Target, 30S ribosomal protein S20 from Chlamydomonadales: MAADEKAKKKMPSPVKRAELSEERRVYNKSHKSACATRVKKVIKAAEGMMAALPKSEEEVKSLEKLISEAYTEIDKAVSKGILHENTAARKKARCARWKRTVLMAAGLYKPAESSLDAARAAKLSKAATA

Starting minibinder, 80 residues: GLLEVQRLLDRLEDAIDEYNDAMDDLRAAEEQGEPREEYELNTERMARRIRAGVKEIVAVAPDEQSEEARAILAELEANQ

Computed backbone of the complex, before any changes:
Amino acid sequence: MAADEKAKKKMPSPVKRAELSEERRVYNKSHKSACATRVKKVIKAAEGMMAALPKSEEEVKSLEKLISEAYTEIDKAVSKGILHENTAARKKARCARWKRTVLMAAGLYKPAESSLDAARAAKLSKAATA
Amino acid sequence: GLLEVQRLLDRLEDAIDEYNDAMDDLRAAEEQGEPREEYELNTERMARRIRAGVKEIVAVAPDEQSEEARAILAELEANQ
């Protein structure tokens, strides 16, 4: 029963608790910002590739590296309790969606013909050659 | 077009991140005994951006993406 209404031992003073809380908040924001920066790097690289589509999988490797770095940063934030798993999954899905879009537009990704991805890939390829 | 919907979803994800950050700031201010008014106004501003983003997606996106956006709005409204 957590009916104990306050911690009984060695609690820092109210001023010290406020200082520790602020340091944690700044620390957490820094790591969230690092994750956001990594995700934005992926998106910007993918957008650049939409303007000049890769012709081979070799040209996609730089995007894959950025995605790997973003996943690493996101996983670190989850491990430290800074991001919820749901938030992390959403950030990773965002990166994966951009890679898939680039591959579809470049004709390097061939989803099943009856799927929404197949219809989307056809429209992206047509827009890219126009 | 289809790329437009993807960019709208990206902007919505950014707005969600900013809303979550604003809520964290509000909780920290409450813990520290700071006045809440500025923090509440900021969370309200971020919530408005989420609502606007959902409206934009619903207006142009296929049903699948529109339902995803509406689910995000429903979560926001449950938090209010």

The site is helical and rich in positive charge. The binder's first helix lies along it, with Leu3 and Gln6 against the target's Trp98. Further along, the binder's Asp10, Glu13, Asp14 and Asp17 form salt bridges in the target's Arg90, Lys91 and Arg94 cluster, while its Asp21, Asp24 and Asp25 pair within a second cluster of Arg25, Lys29 and Lys32. All structures and binding effects here are model predictions, and experiments might disagree. Each mutant is built on and compared with the reference, the best design so far.

The first mutant combines V5T, Q6M and E34R, and modeling suggests that it gains affinity. The binder's Gln6 hydrogen bonds to the target's Thr101 and Arg120. Met6 gives up those bonds and lies against Arg97 as well as Trp98, plausibly a good fit for a flexible, nonpolar side chain. Binder positions 5 and 34 make no lasting contact, but its Leu9, Ala28 and Gln32 now reach the target's Arg97, Arg25 and Ala18, respectively. The credit cannot be divided, and all three substitutions enter the reference.

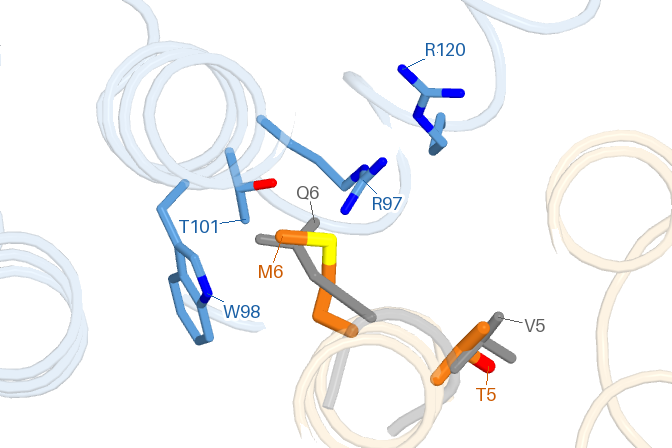
Q6M and V5T near the target's Arg97, Trp98, Thr101 and Arg120, with old side chains in gray, new ones in orange and target residues in blue. These views use one predicted model apiece and draw its polar contacts as dashes; the text counts only contacts that most of the models share.

After D21S, predicted affinity is about the same. The binder's Asp21 forms a salt bridge with the target's Lys32, whereas serine only brushes Lys29. The bridge may be dispensable because the binder's Asp24 also pairs with Lys32. The reference keeps Asp21.

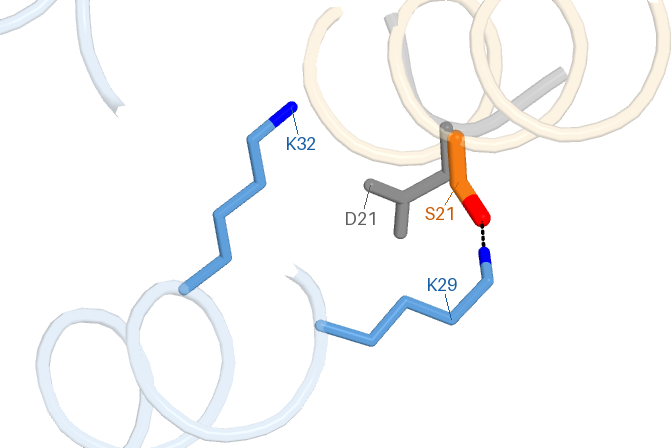
D21S beside the target's Lys29 and Lys32.

In the mutant with M6Q and R34E, the modeled interaction is greatly weakened. Gln6 still rests on the target's Arg97 and Trp98, and binder position 34, in a loop, stays clear of the target. The binder's Ala28 and Gln32 lose their contacts. Since Thr5 remains, the earlier gain probably depends on Met6, Arg34 or both, and both are kept. Arg34 might help by positioning the nearby end of the first helix.

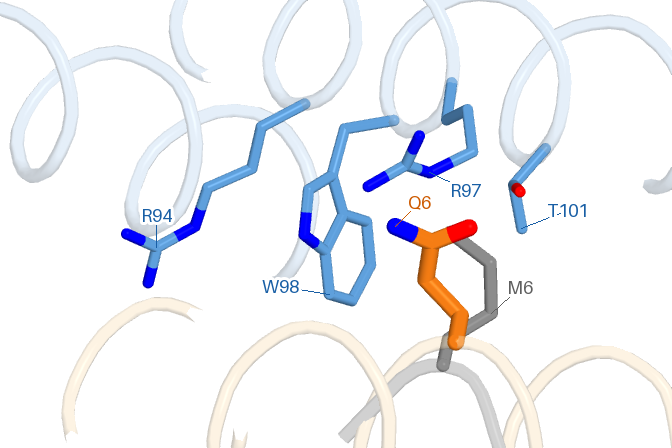
M6Q with the target's Arg94, Arg97, Trp98 and Thr101.

For Y19F, the computed verdict is steady binding. Neither ring at this first-helix position has a lasting contact with the target, so the hydroxyl appears to matter little. The binder's Leu9 comes off the target's Arg97 at no evident cost. The reference is unchanged.

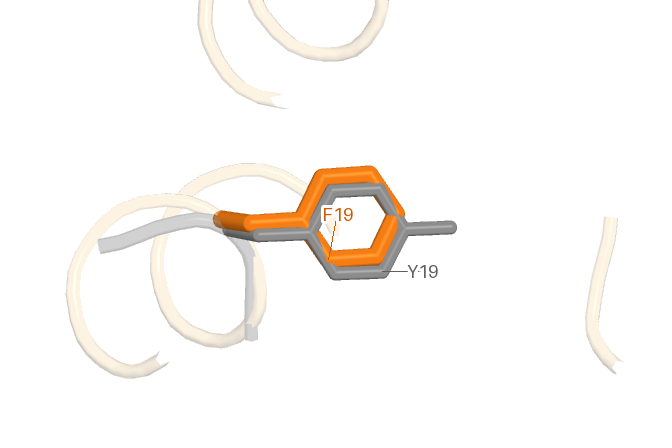
Y19F, with no target residue close enough to be drawn.

Where L3F, M6G and L9Y are made together, predicted affinity drops. Phe3 keeps leucine's contact with the target's Trp98 and adds Met50. Gly6, however, has no side chain to lay on Arg97 and Trp98, and Tyr9 only grazes the Arg97 that leucine packs against. The binder's Glu64 also leaves the target's Leu116. Lost packing and glycine's poor helix propensity are likely causes, though neither is isolated. The mutant is set aside.

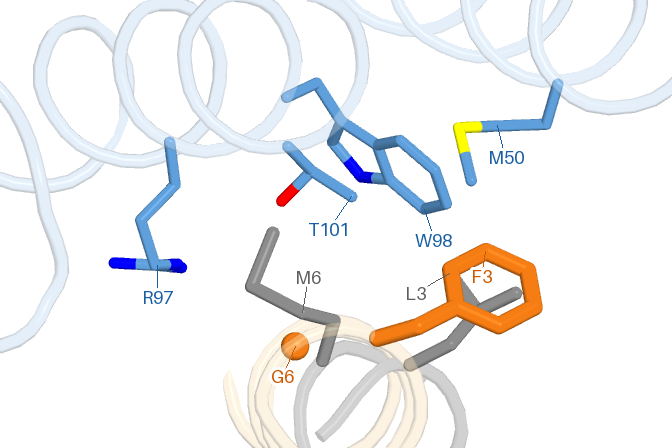
L3F and M6G near the target's Met50, Arg97, Trp98 and Thr101.

Modeling places the mutant with A15G and I57V above the reference. These positions, in the binder's first and second helices, make no steady target contact before or after. Yet new salt bridges appear from binder to target: Glu13 to Arg97, Asp17 to Arg90, and Glu64 to Arg100, replacing its contact with Leu116. Smaller side chains may let the helices settle differently against the basic surface. Both substitutions are carried forward.

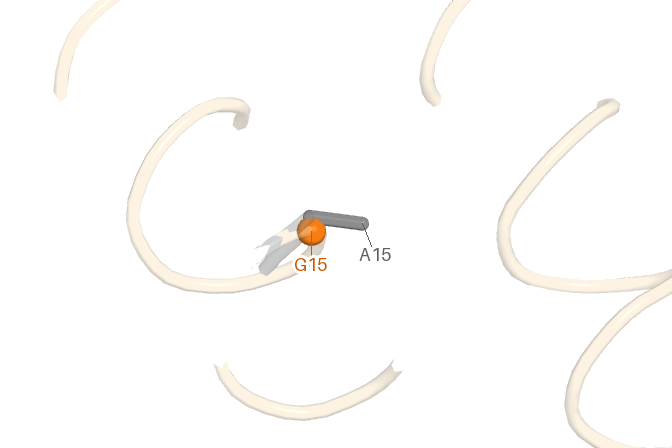
A15G, with no target residue near enough to be shown.

Upon E13V, the model suggests that the binder loses affinity. Its Glu13 lies along the target's Arg90 and Arg94 and forms salt bridges with Arg90 and Arg97. Valine is short and uncharged, and hardly reaches Arg90 and Arg94. New packing of the binder's Leu3 on the target's Met50, and Met6 on Thr101, does not compensate. This single substitution suggests that glutamate's charge, reach or both matter, and Glu13 stays.

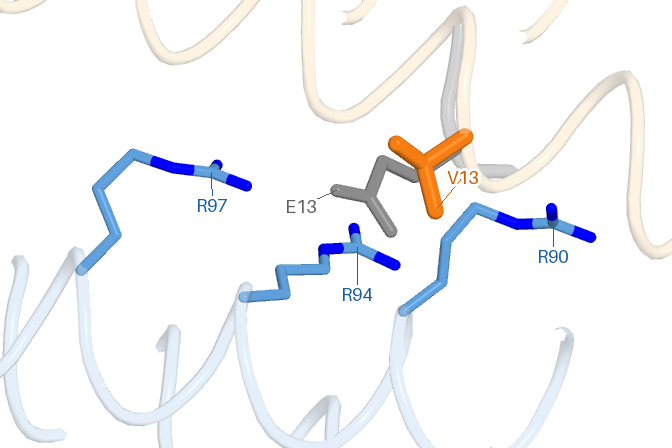
E13V among the target's Arg90, Arg94 and Arg97.

Predicted affinity after R7I, E13L and E64L is far lower. Leu13 preserves the packing on the target's Arg90 and Arg94 but cannot form salt bridges. Leu64, in the binder's third helix, loses the bridge to the target's Arg100, and Ile7 loses arginine's faint contact with its Glu47. Packing alone seems a poor replacement for charge pairing, although the three effects cannot be separated. None is kept.

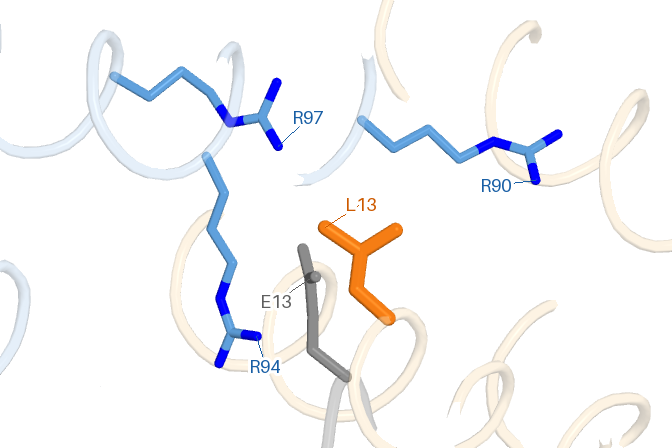
E13L with the target's Arg90, Arg94 and Arg97.

In the D24Y mutant, the computed interaction is weakened. Tyrosine trades aspartate's salt bridge with the target's Lys32 for packing on Arg25. The binder's Ala28, Glu31 and Gln32 also lose contacts with the target's Arg25, Ser21 and Ala18, respectively. Because removing the Asp21 bridge to the same lysine is tolerated, the bulky ring may be part of the problem, displacing this end of the helix. Asp24 stays.

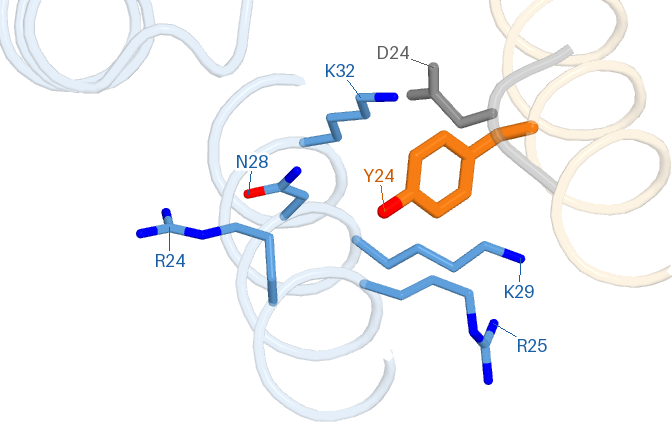
D24Y near the target's Arg24, Arg25, Asn28, Lys29 and Lys32.

The verdict on L9R with D21A is poorer predicted binding. Arg9 still lies against the target's Arg97, but now brings like charges together. Ala21 gives up the bridge to the target's Lys32, and the binder's Asp25 and Glu64 lose theirs to Lys29 and Arg100. Given that serine is tolerated at position 21, repulsion at position 9 is the likelier cause. The reference stands.

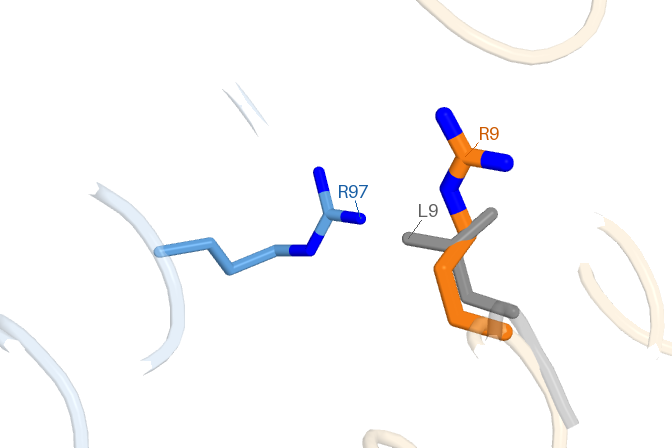
L9R beside the target's Arg97.

Where D10M, E64Y and E75R are combined, modeled affinity falls. The binder's Asp10, though close to the target's acidic Glu47, forms a salt bridge with Arg94 and a hydrogen bond with Trp98. Methionine instead packs against Arg97, Trp98 and Thr101. In the binder's third helix, Tyr64 and Arg75 lose the glutamates' bridges to the target's Arg100 and Arg90. The binder adopts a different pose, which suggests that these acids collectively help to position it. All three acids are retained.

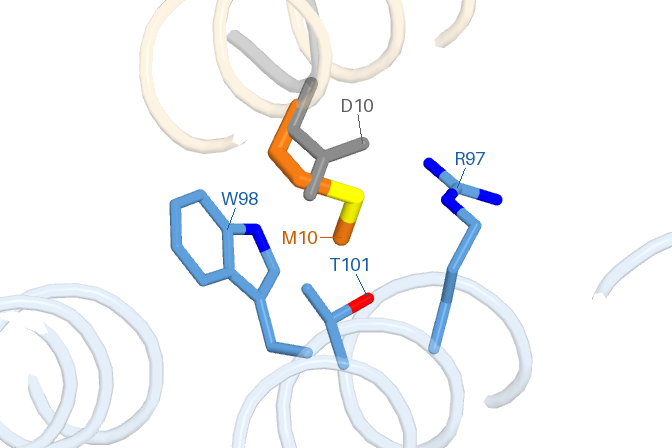
D10M near the target's Arg97, Trp98 and Thr101, with the old binder laid onto the new pose.

E64Q is predicted to be roughly level with the reference. Glutamine keeps glutamate's size without its charge, and the salt bridge to the target's Arg100 fades to a marginal contact, while the binder's Met6 gains the target's Thr101. This bridge seems to contribute little by itself, so its loss probably does not explain the earlier combined mutants. The reference keeps Glu64.

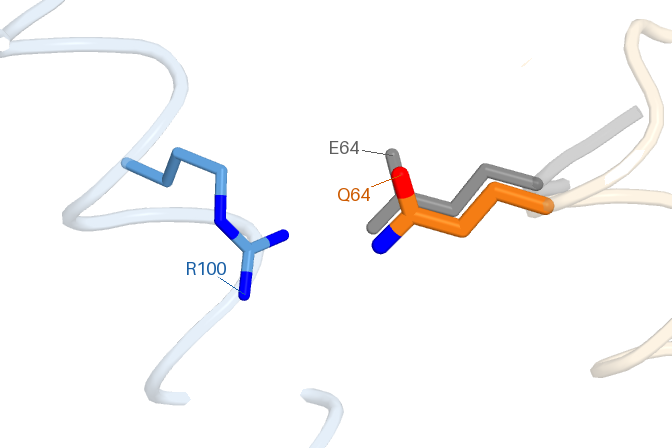
E64Q beside the target's Arg100.

Modeling suggests that, upon E68A, the binder gains affinity. Glu68, in its third helix, packs against the target's Arg97 and forms a salt bridge with it, whereas alanine scarcely touches it. The contacts do not explain the gain. Possibly Arg97 is already well served by the binder's Glu13, and alanine relieves crowding or steadies the helix. Ala68 joins the reference.

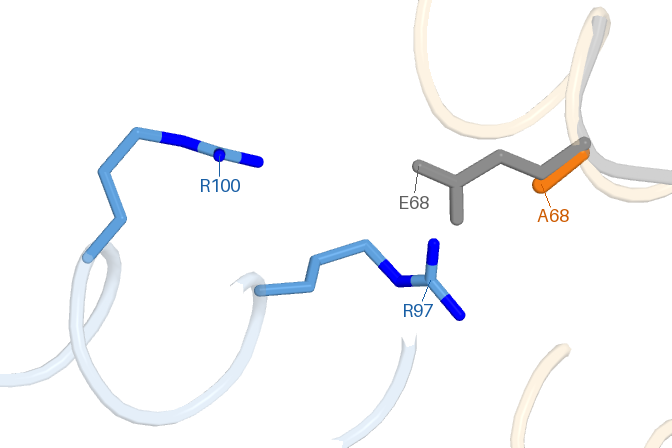
E68A near the target's Arg97 and Arg100.

After M6Q, D25E and A28S, predicted affinity is reduced. Gln6 keeps the target's Trp98 and hydrogen bonds to Thr101, but leaves Arg97. Glu25 has the same charge as aspartate yet loses the bridges to the target's Arg25 and Lys29, so length may matter here. Ser28 makes only slight contact with Arg25, where alanine packs. The binder's Glu13 also shifts a bridge from the target's Arg90 to Arg94. No single cause stands out, and the mutant is dropped.

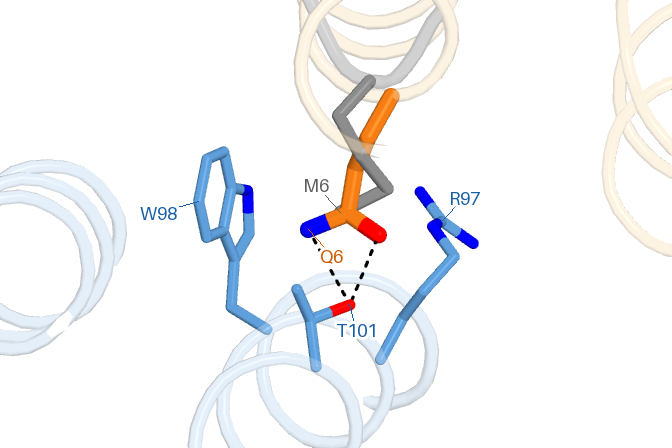
M6Q beside the target's Arg97, Trp98 and Thr101.

In the mutant with M6E, E13Y and E31T, the predicted interaction is much weaker. Glu6 gains a salt bridge to the target's Arg97 and still touches Trp98. Tyr13 packs on Arg90 and Arg94 without glutamate's bridges, and Thr31 loses a hydrogen bond to the target's Ser21 and a bridge to Arg24. The binder's Asp10 also stops packing on Arg94. The new charge pair apparently cannot offset losses at both basic clusters, and the reference stands.

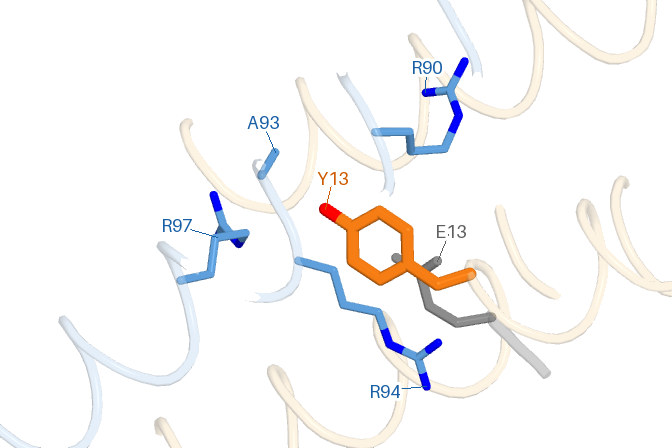
E13Y with the target's Arg90, Ala93, Arg94 and Arg97.

For L3Y, E13Q and A68D, the computed verdict is worse binding. Tyr3 contacts the target's Met50 and Trp98, as leucine now does. Gln13 retains the packing and hydrogen bonds to Arg90, but forms no salt bridges. Asp68 restores a bridge to the target's Arg97, from a position where removing an acid is predicted to help. The result fits a need for charge at binder position 13, without isolating it. None of the three is kept.

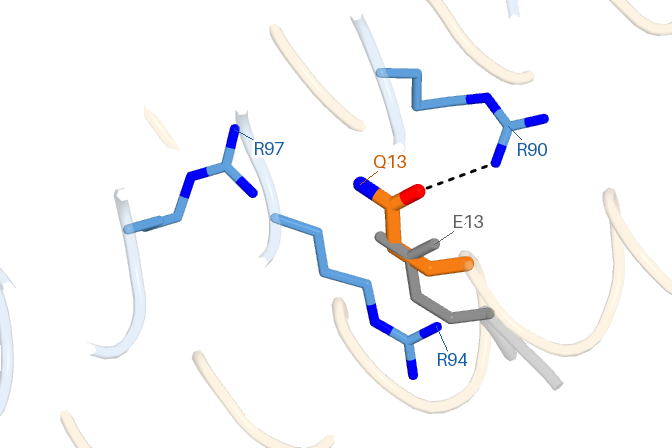
E13Q among the target's Arg90, Arg94 and Arg97.

The best design carries V5T, Q6M, A15G, E34R, I57V and E68A. It is predicted to bind far better than the start, with a confidently modeled interface.

Final sequence: GLLETMRLLDRLEDGIDEYNDAMDDLRAAEEQGRPREEYELNTERMARRIRAGVKEVVAVAPDEQSEAARAILAELEANQ

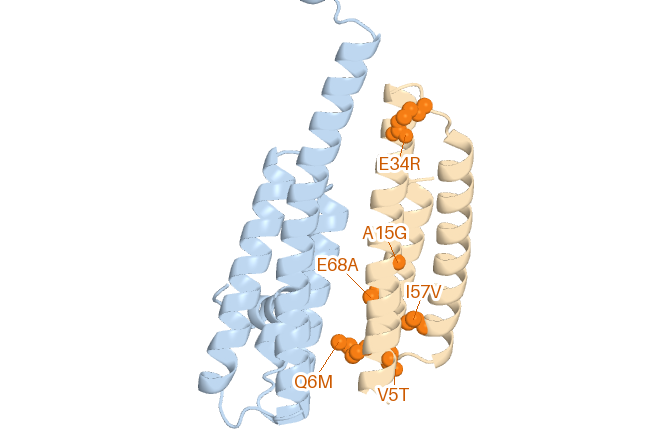
The whole final complex, with the target in pale blue, the binder in pale orange and side chains that differ from the start as orange spheres.

For this target, the predictions favor a long acidic helix with a nonpolar patch at one end. The binder's Leu3, Met6 and Leu9 cover the target's Met50, Trp98 and Arg97. Its Asp10, Glu13, Asp14, Asp17 and Glu75 engage the basic cluster around the target's Arg90 and Arg94. Glu13 has the strongest support, since every mutant replacing it fares worse. Toward the other end, the binder's Asp24, Asp25 and Glu31 meet the second basic cluster, with Ala28 and Gln32 fitting closely alongside.

The predictions disfavor an uncharged residue at binder position 13 and a bulky ring at 24. Less certainly, they disfavor glycine at 6 and a positive charge at 9. Not every salt bridge is needed: those from positions 21 and 64 can each be spared, and alanine is preferred to glutamate at 68. Positions away from the target also count, as the paired smaller side chains at 15 and 57 show.